Student: The target is the beta-lactamase hydrolase-like protein phosphatase-like domain-containing protein from Paracoccaceae, possibly just one domain of it.

Target sequence: MDMIQIAPNLSVGPQITEDDLSDLAQAGFTDIVCNRPDEEHPEDTPSTQMAVTAEGLGMAFHYHPITPGEPFAEEAEKLARVVARPGAKVFAYCRSGARATNAWLLTQADAGQT

Starting binder: MKKFSELTKEEIEGIKFFKKILIKKMPEYKKMSFEEFFYKIKDHFDKNEDEKDIETFFKTLKKLLKKQ

Backbone model:
Amino acid sequence: MDMIQIAPNLSVGPQITEDDLSDLAQAGFTDIVCNRPDEEHPEDTPSTQMAVTAEGLGMAFHYHPITPGEPFAEEAEKLARVVARPGAKVFAYCRSGARATNAWLLTQADAGQT
Amino acid sequence: MKKFSELTKEEIEGIKFFKKILIKKMPEYKKMSFEEFFYKIKDHFDKNEDEKDIETFFKTLKKLLKKQ
């Protein structure tokens, strides 16, 4: 499975298949974050079915779509909350992993870092 | 994502900062040279790359550098 670890409990990667969810569950992931809008790939498994399968494997599934070029501060905040949950091991994906990476980086750049 | 030889000074500083963030909590990244780290990121992002997302990646790193 193609992924990059960018925090101790956060890995990011490209689009996954429904079958990949089994591998993620076996690797101990607890949460899947989908940053890819369903509309971007209508011929692939929709997020609703991915959620059913992930939840059946014991993982939480979070559909937080980010459209390229549009603001994503809300989605970054949601990702930060998932990553901060005690015991979470998070895999976040979009088409390539770049949107998930940008969302995480934005949580590091928050101007309210008081 | 552009080749290593085509990176601007600002982009190089941004990617070095990203590596530094990762090393802070994941020291195994110290074992990669900067060029190796750059190509790991490039190879990963180029597989289905969206140029807007790559532009956003560098802009976000620039923001983080300014906050230092």

Tutor: Every structure and outcome here is computed, so statements about binding describe predicted interface quality, untested by experiment.

Student: The first step makes F45S and N48D in the binder. Phe45 rests against the target's Ala98 and Thr101, and Asn48 against its Arg95 and Ser96. What happens?

Tutor: Predicted affinity decreases. Ser45 only grazes the target's Ser96, Asp48 has no steady partner, and binder Lys47 loses its salt bridge to target Asp2. Losing the ring's packing may be costly, though either mutation could be responsible.

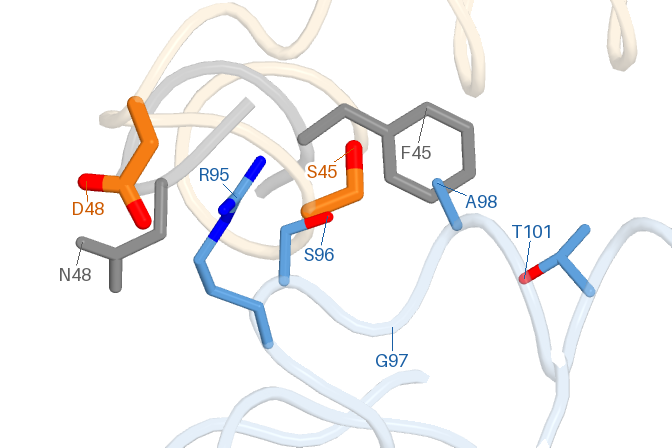
F45S and N48D near target Arg95, Ser96, Ala98 and Thr101, with old side chains gray, new ones orange and target residues blue. Only one of the repeated predictions is pictured each time, with dashes for its possible hydrogen bonds; only those that persist from model to model count as bonds in the text.

Student: What about Y29I with F57W?

Tutor: Binder Tyr29 hydrogen-bonds to the backbone of target Gln5, while Phe57, in the binder's fourth helix, lies against target Thr101 and Leu105. Predicted affinity decreases sharply. No reliable binding pose emerges, so contacts cannot tell us whether the missing hydroxyl or the larger ring is to blame.

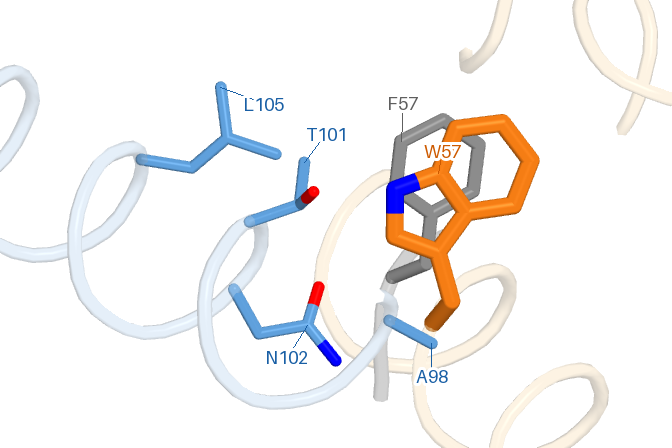
F57W beside target Ala98, Thr101, Asn102 and Leu105.

Student: Suppose F57R alone replaces that ring on the target's Thr101 and Leu105.

Tutor: That brings a decrease in predicted affinity. The binder shifts, and Arg57 meets target Ala98 instead. A charged side chain probably suits this largely nonpolar helix face poorly.

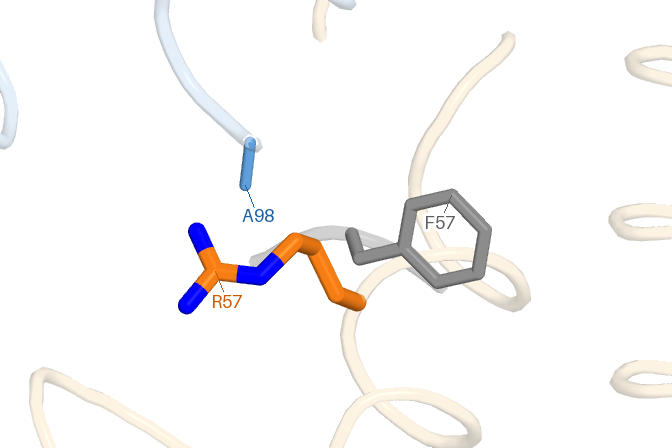
F57R near target Ala98, with the old binder laid onto the new pose.

Student: Met26, in a binder loop, stretches across the target's Gln5, Ile6, Ala7 and Pro8. How does M26N fare?

Tutor: Predicted affinity decreases, so the starting sequence remains the working design. Asn26 hydrogen-bonds to target Gln5 but gives up the broad packing, which the new bond apparently cannot replace.

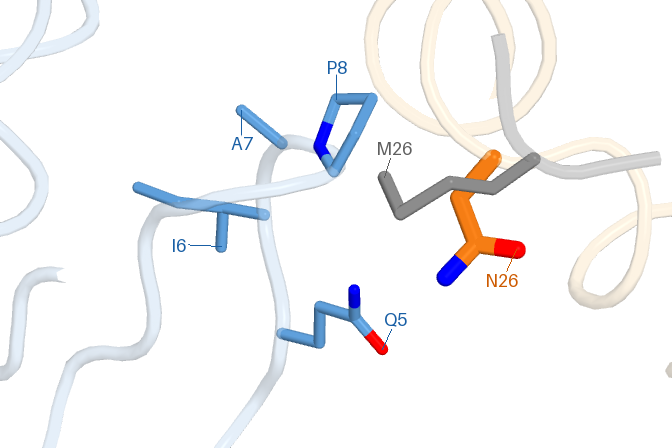
M26N alongside target Gln5, Ile6, Ala7 and Pro8.

Student: N48G removes the loop side chain that touches target Arg95 and Ser96. What follows?

Tutor: Predicted affinity increases, and N48G enters the working design. Gly48 only brushes those residues, and binder His44 loses a hydrogen bond to target Asp2, so the contacts don't explain the gain. Glycine may let the loop adopt a less strained shape.

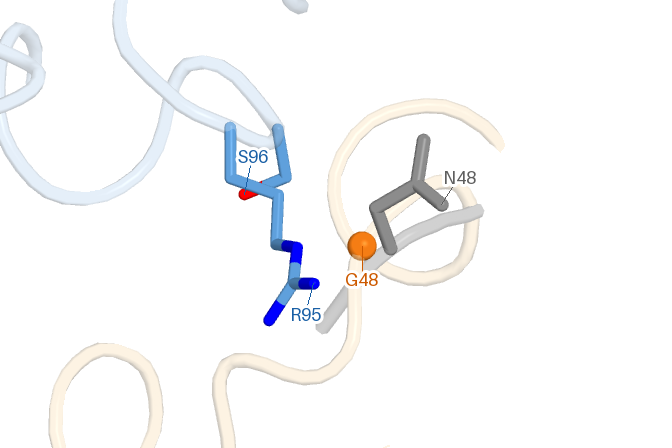
N48G next to target Arg95 and Ser96.

Student: The next step pairs I21L with E49A. In the working design, Ile21 has no steady target contact, and Glu49 just reaches the target's Arg95.

Tutor: The pair increases predicted affinity, and both are carried forward. Leu21 still has no steady partner, while Ala49 lightly touches target Arg95, Ser96 and Ala98. Binder Gly48 gains a backbone hydrogen bond to that arginine, and binder Thr60 and Lys63 meet target Leu106 and Ala109, respectively. A smaller residue may let the loop settle closer, but neither mutation is tested alone.

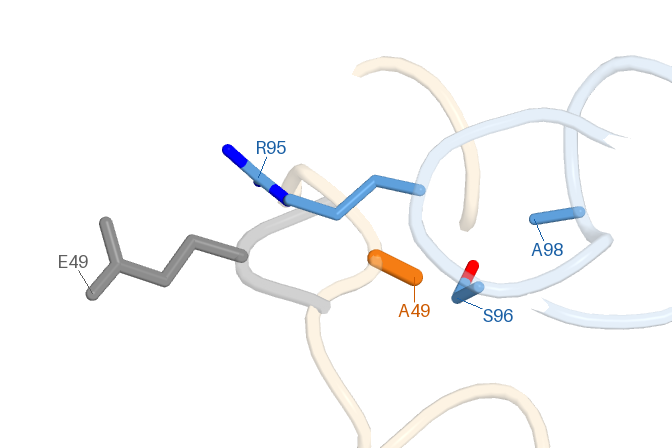
E49A near target Arg95, Ser96 and Ala98, with the old binder laid onto the new pose.

Student: And K25N with M26V? Binder Lys25 leans on target Pro8, beside Met26's run along the target from Gln5 to Pro8.

Tutor: Here predicted affinity decreases. Asn25 hydrogen-bonds to the backbone of target Ile6 and touches its neighbors Ala7 and Pro8, but Val26 retains only target Gln5. Valine's shorter reach is a plausible cause, although this step doesn't separate the mutations.

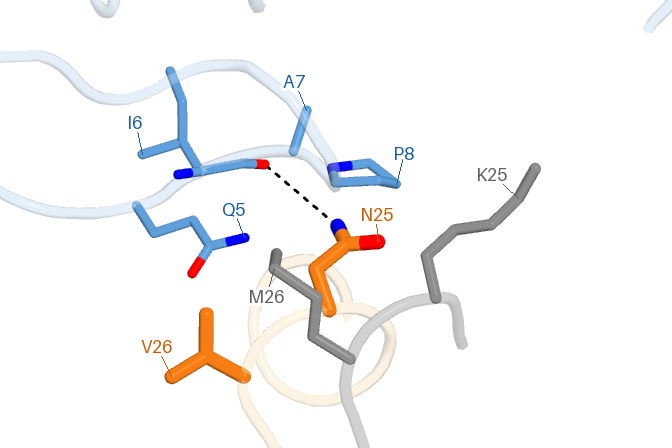
M26V and K25N along target Gln5 through Pro8.

Student: What do F18M and F57L do together?

Tutor: Phe18, in the binder's first helix, contacts target Ile6, Thr101 and Leu105, and binder Phe57 shares the latter two. The result is a large decrease in predicted affinity. Met18 keeps only target Leu105, and Leu57 scarcely reaches target Asn102 and Leu105. Removing both rings probably leaves this hydrophobic patch poorly covered.

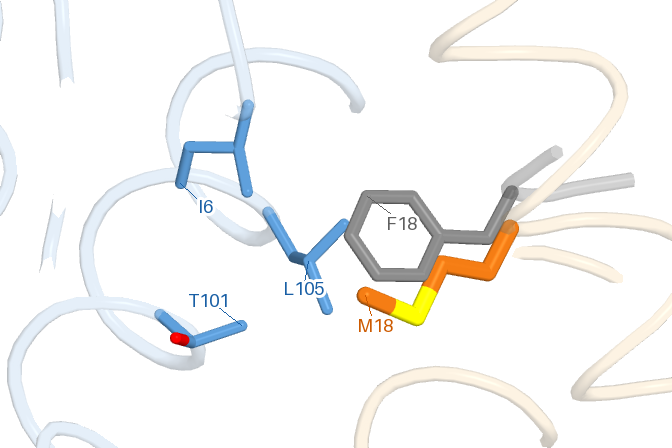
F18M facing target Ile6, Thr101 and Leu105.

Student: Thr56, in the binder's fourth helix, sits against target Phe72 and Asn102. What does T56I change?

Tutor: Predicted affinity stays about level, and threonine is retained. Ile56 keeps both partners and adds target Gly69, but other residues in the helix lose touch with target Pro68, Leu106 and Ala109. Gains and losses may cancel.

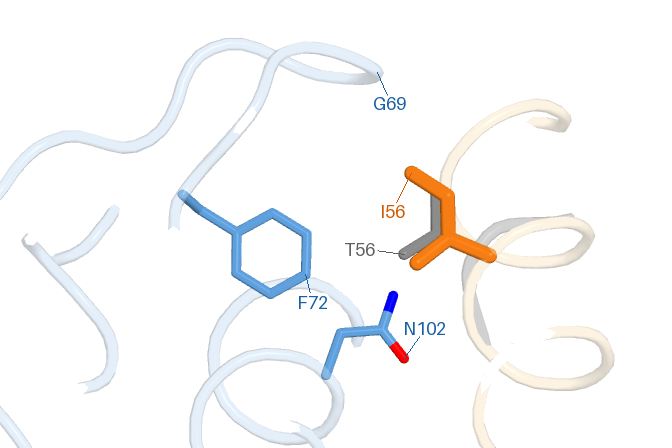
T56I beside target Gly69, Phe72 and Asn102.

Student: Now take F18L with K67R. Phe18 covers target Ile6, Thr101 and Leu105, and Lys67, near the binder's end, touches target Ala109.

Tutor: There is little change in predicted affinity, and neither is kept. Leu18 only skims target Leu105, while Arg67 lies against target Gln113. Unless arginine is compensating, the binder's Phe18 ring is dispensable, which points toward F57L in the earlier large loss.

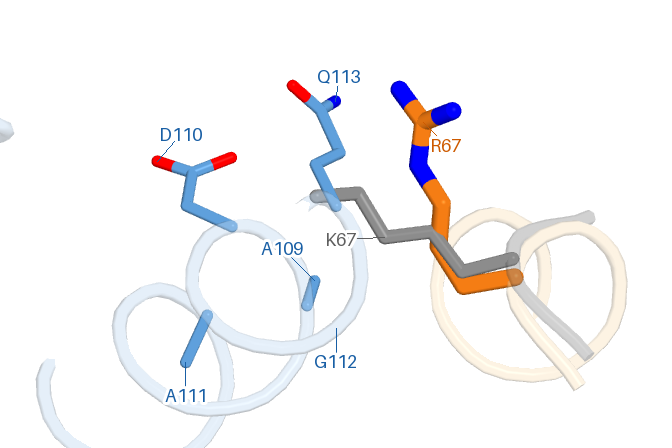
K67R near target Ala109 through Gln113.

Student: What if K25N comes alone, replacing the lysine on target Pro8?

Tutor: Predicted affinity is essentially unchanged, and the working design keeps lysine. Asn25 preserves the contact with that proline. This suggests that valine caused the decrease when K25N and M26V came together.

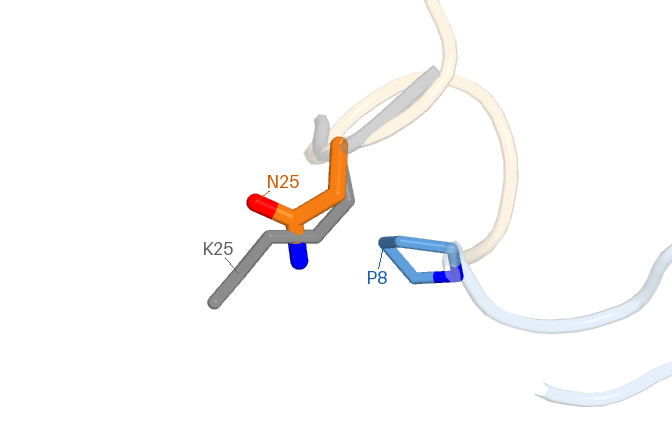
K25N beside target Pro8.

Student: How about L22I with A49E? Binder Leu22 rests on target Ile6, and Ala49 grazes the target's Arg95, Ser96 and Ala98.

Tutor: Predicted affinity decreases steeply. Ile22 still meets target Ile6, but Glu49 brushes only target Arg95, and binder Gly48 loses its backbone bond to that arginine. Restoring glutamate may unsettle the loop, or the beta-branched isoleucine may fit the first helix poorly. Their shares are unknown.

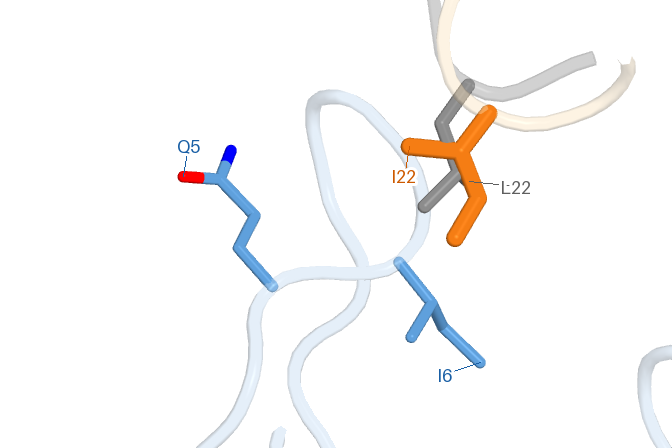
L22I next to target Gln5 and Ile6.

Student: And the combination of K47Y and D50L?

Tutor: Lys47, in the binder's third helix, forms a salt bridge with target Asp2, and Asp50, in the following loop, touches target Pro68. Replacing them greatly decreases predicted affinity. Tyr47 finds no steady partner, whereas Leu50 remains on the proline. The lost charge pair is a likely cause, though a hydrophobic residue in the loop could also contribute.

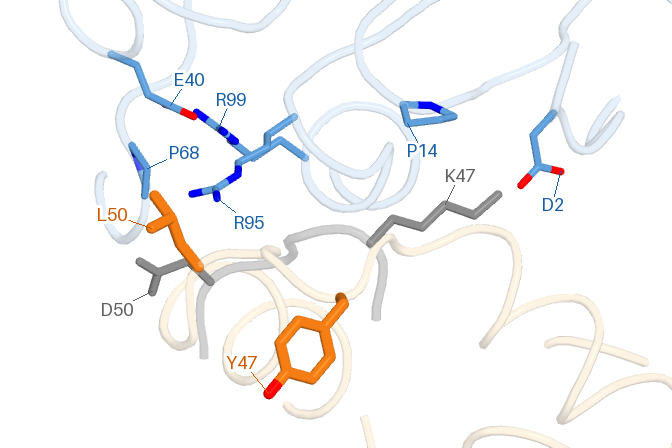
K47Y and D50L amid target residues including Asp2, Pro14, Pro68 and Arg99.

Student: This step joins M26V to D43Y. Met26 spans target Gln5 through Pro8, while binder Asp43 makes no lasting target contact.

Tutor: The pair decreases predicted affinity. Val26 holds only target Gln5, and Tyr43 hardly reaches target Asp2. The added ring seems to offer little in return for methionine's packing.

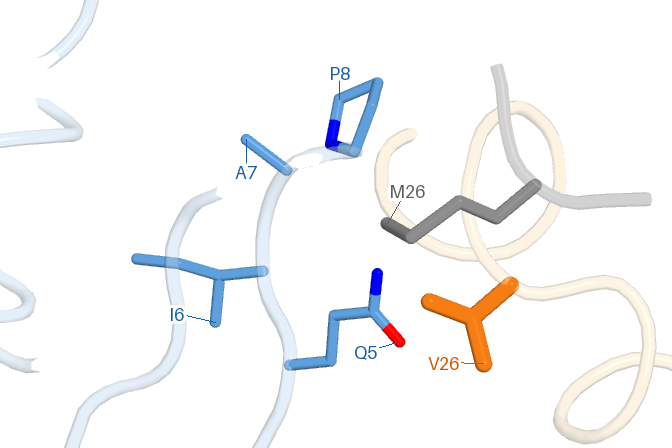
M26V near target Gln5, Ile6, Ala7 and Pro8.

Student: What does M26V do by itself, against that same target stretch?

Tutor: Predicted affinity decreases with this mutation alone. Val26 contacts target Gln5, Ile6 and Ala7, but neither it nor binder Lys25 now sits on target Pro8. Taken with M26N, this suggests the site favors methionine's long, flexible, nonpolar chain, and that hydrophobicity alone is insufficient.

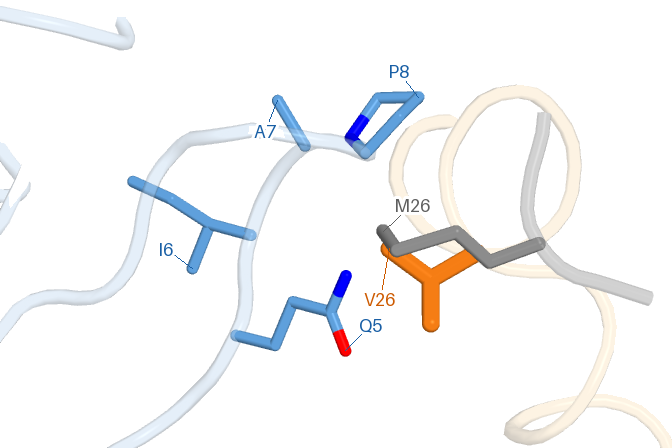
M26V alongside target Gln5 through Pro8.

Student: Ser5 lies in a binder loop with no steady target contact. What comes of S5K?

Tutor: Predicted affinity holds about steady, and serine stays. Lys5 finds no lasting partner either, so its charge probably matters little to the interface.

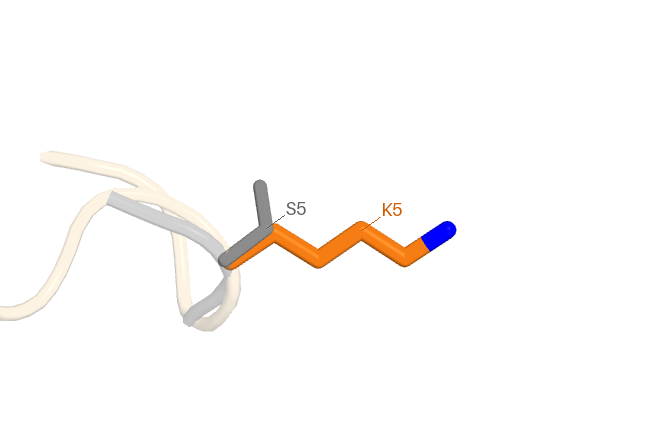
S5K, with no target residue close enough to be drawn.

Student: And K25L, at the lysine leaning on target Pro8?

Tutor: It produces a decrease in predicted affinity. Leu25 still touches the proline, so the contacts offer no explanation. Since lysine and asparagine perform alike, this position may prefer a side chain with a polar end.

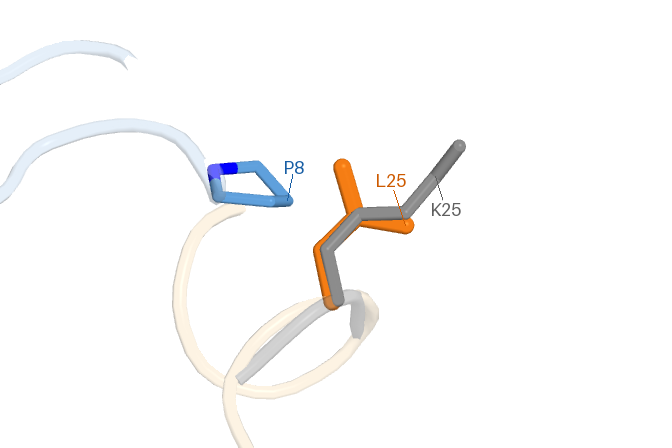
K25L next to target Pro8.

Student: Consider G14A with K67L. Gly14, in the binder's first helix, has no steady target contact, and Lys67 touches the target's Ala109.

Tutor: Predicted affinity increases, and both join the working design. Ala14 remains without a partner, Leu67 rests on target Ala109, and binder Phe57 gains a backbone hydrogen bond to target Asn102. That bond also appears in steps that bring no gain. Alanine may stabilize the helix, and leucine may better suit its nonpolar neighbor, but the credit cannot be divided.

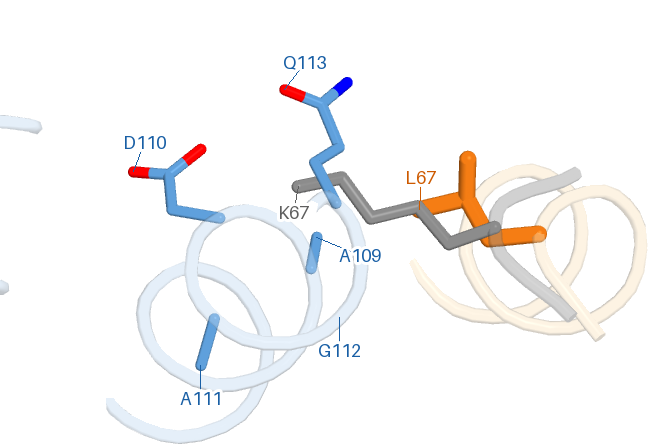
K67L beside target Ala109 through Gln113.

Student: What about H44N with G48K?

Tutor: Binder His44 hydrogen-bonds to target Asp2 and lies along the target's Asp2, Met3 and Ile4, while binder Gly48 brushes target Arg95 and Ser96. Predicted affinity decreases, so neither mutation is adopted. Asn44 keeps only target Ile4, although Lys48 meets target Arg95 through packing and a backbone hydrogen bond. Losing histidine's contacts, glycine's flexibility or both may outweigh that addition.

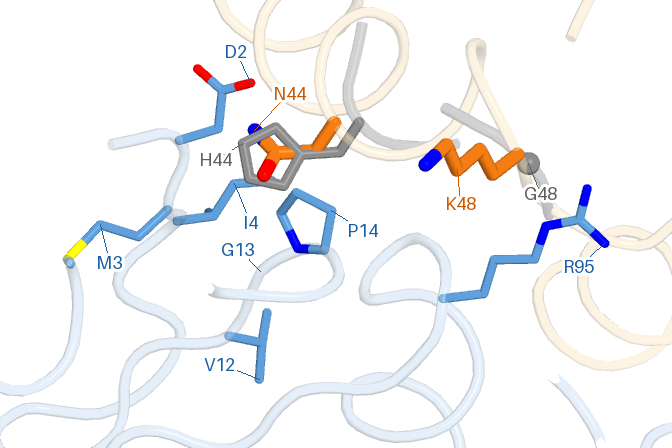
H44N and G48K near target residues including Asp2, Met3, Ile4 and Arg95.

Student: Which design comes out best overall?

Tutor: The one carrying G14A, I21L, N48G, E49A and K67L. It shows a large increase in predicted affinity over the start, and its interface is modelled with confidence.

Final binder: MKKFSELTKEEIEAIKFFKKLLIKKMPEYKKMSFEEFFYKIKDHFDKGADEKDIETFFKTLKKLLKLQ

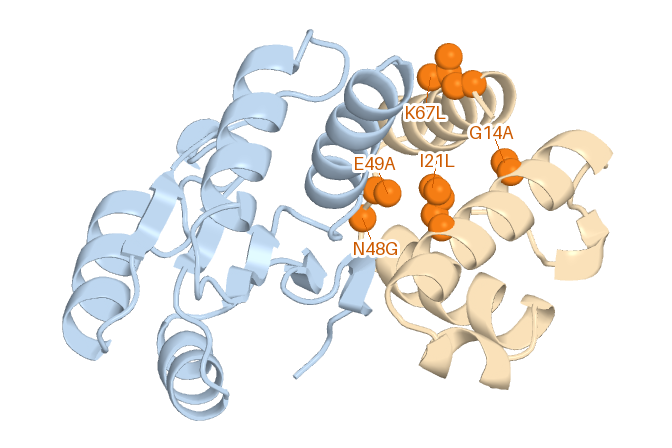
The whole final complex, with the target pale blue, the binder pale orange and side chains that differ from the start as orange spheres.

Student: So what does this target want from a binder?

Tutor: The predictions favor nonpolar cover for the target helix running through Ala98, Thr101, Leu105 and Ala109. The binder supplies it with aromatic Phe45 and Phe57, supported by Leu61, Leu64 and Leu67, while its position 18 seems more tolerant. Along target Gln5 to Pro8, they favor the binder's long Met26, with lysine or asparagine at 25.

The best model also keeps polar anchors: binder His44 and Lys47 on target Asp2, binder Tyr29 on the backbone of target Gln5, and a salt bridge from binder Asp53 to target Arg99. None is tested by a single mutation. In the binder loop facing target Arg95, small residues are favored, with glycine at 48 and probably alanine at 49.

The predictions argue against shortening binder Met26, placing arginine at 57 or placing leucine at 25. On the less direct evidence of paired mutations, they also discourage resizing the binder's Phe57, removing its Phe45 ring or giving up the partners of target Asp2.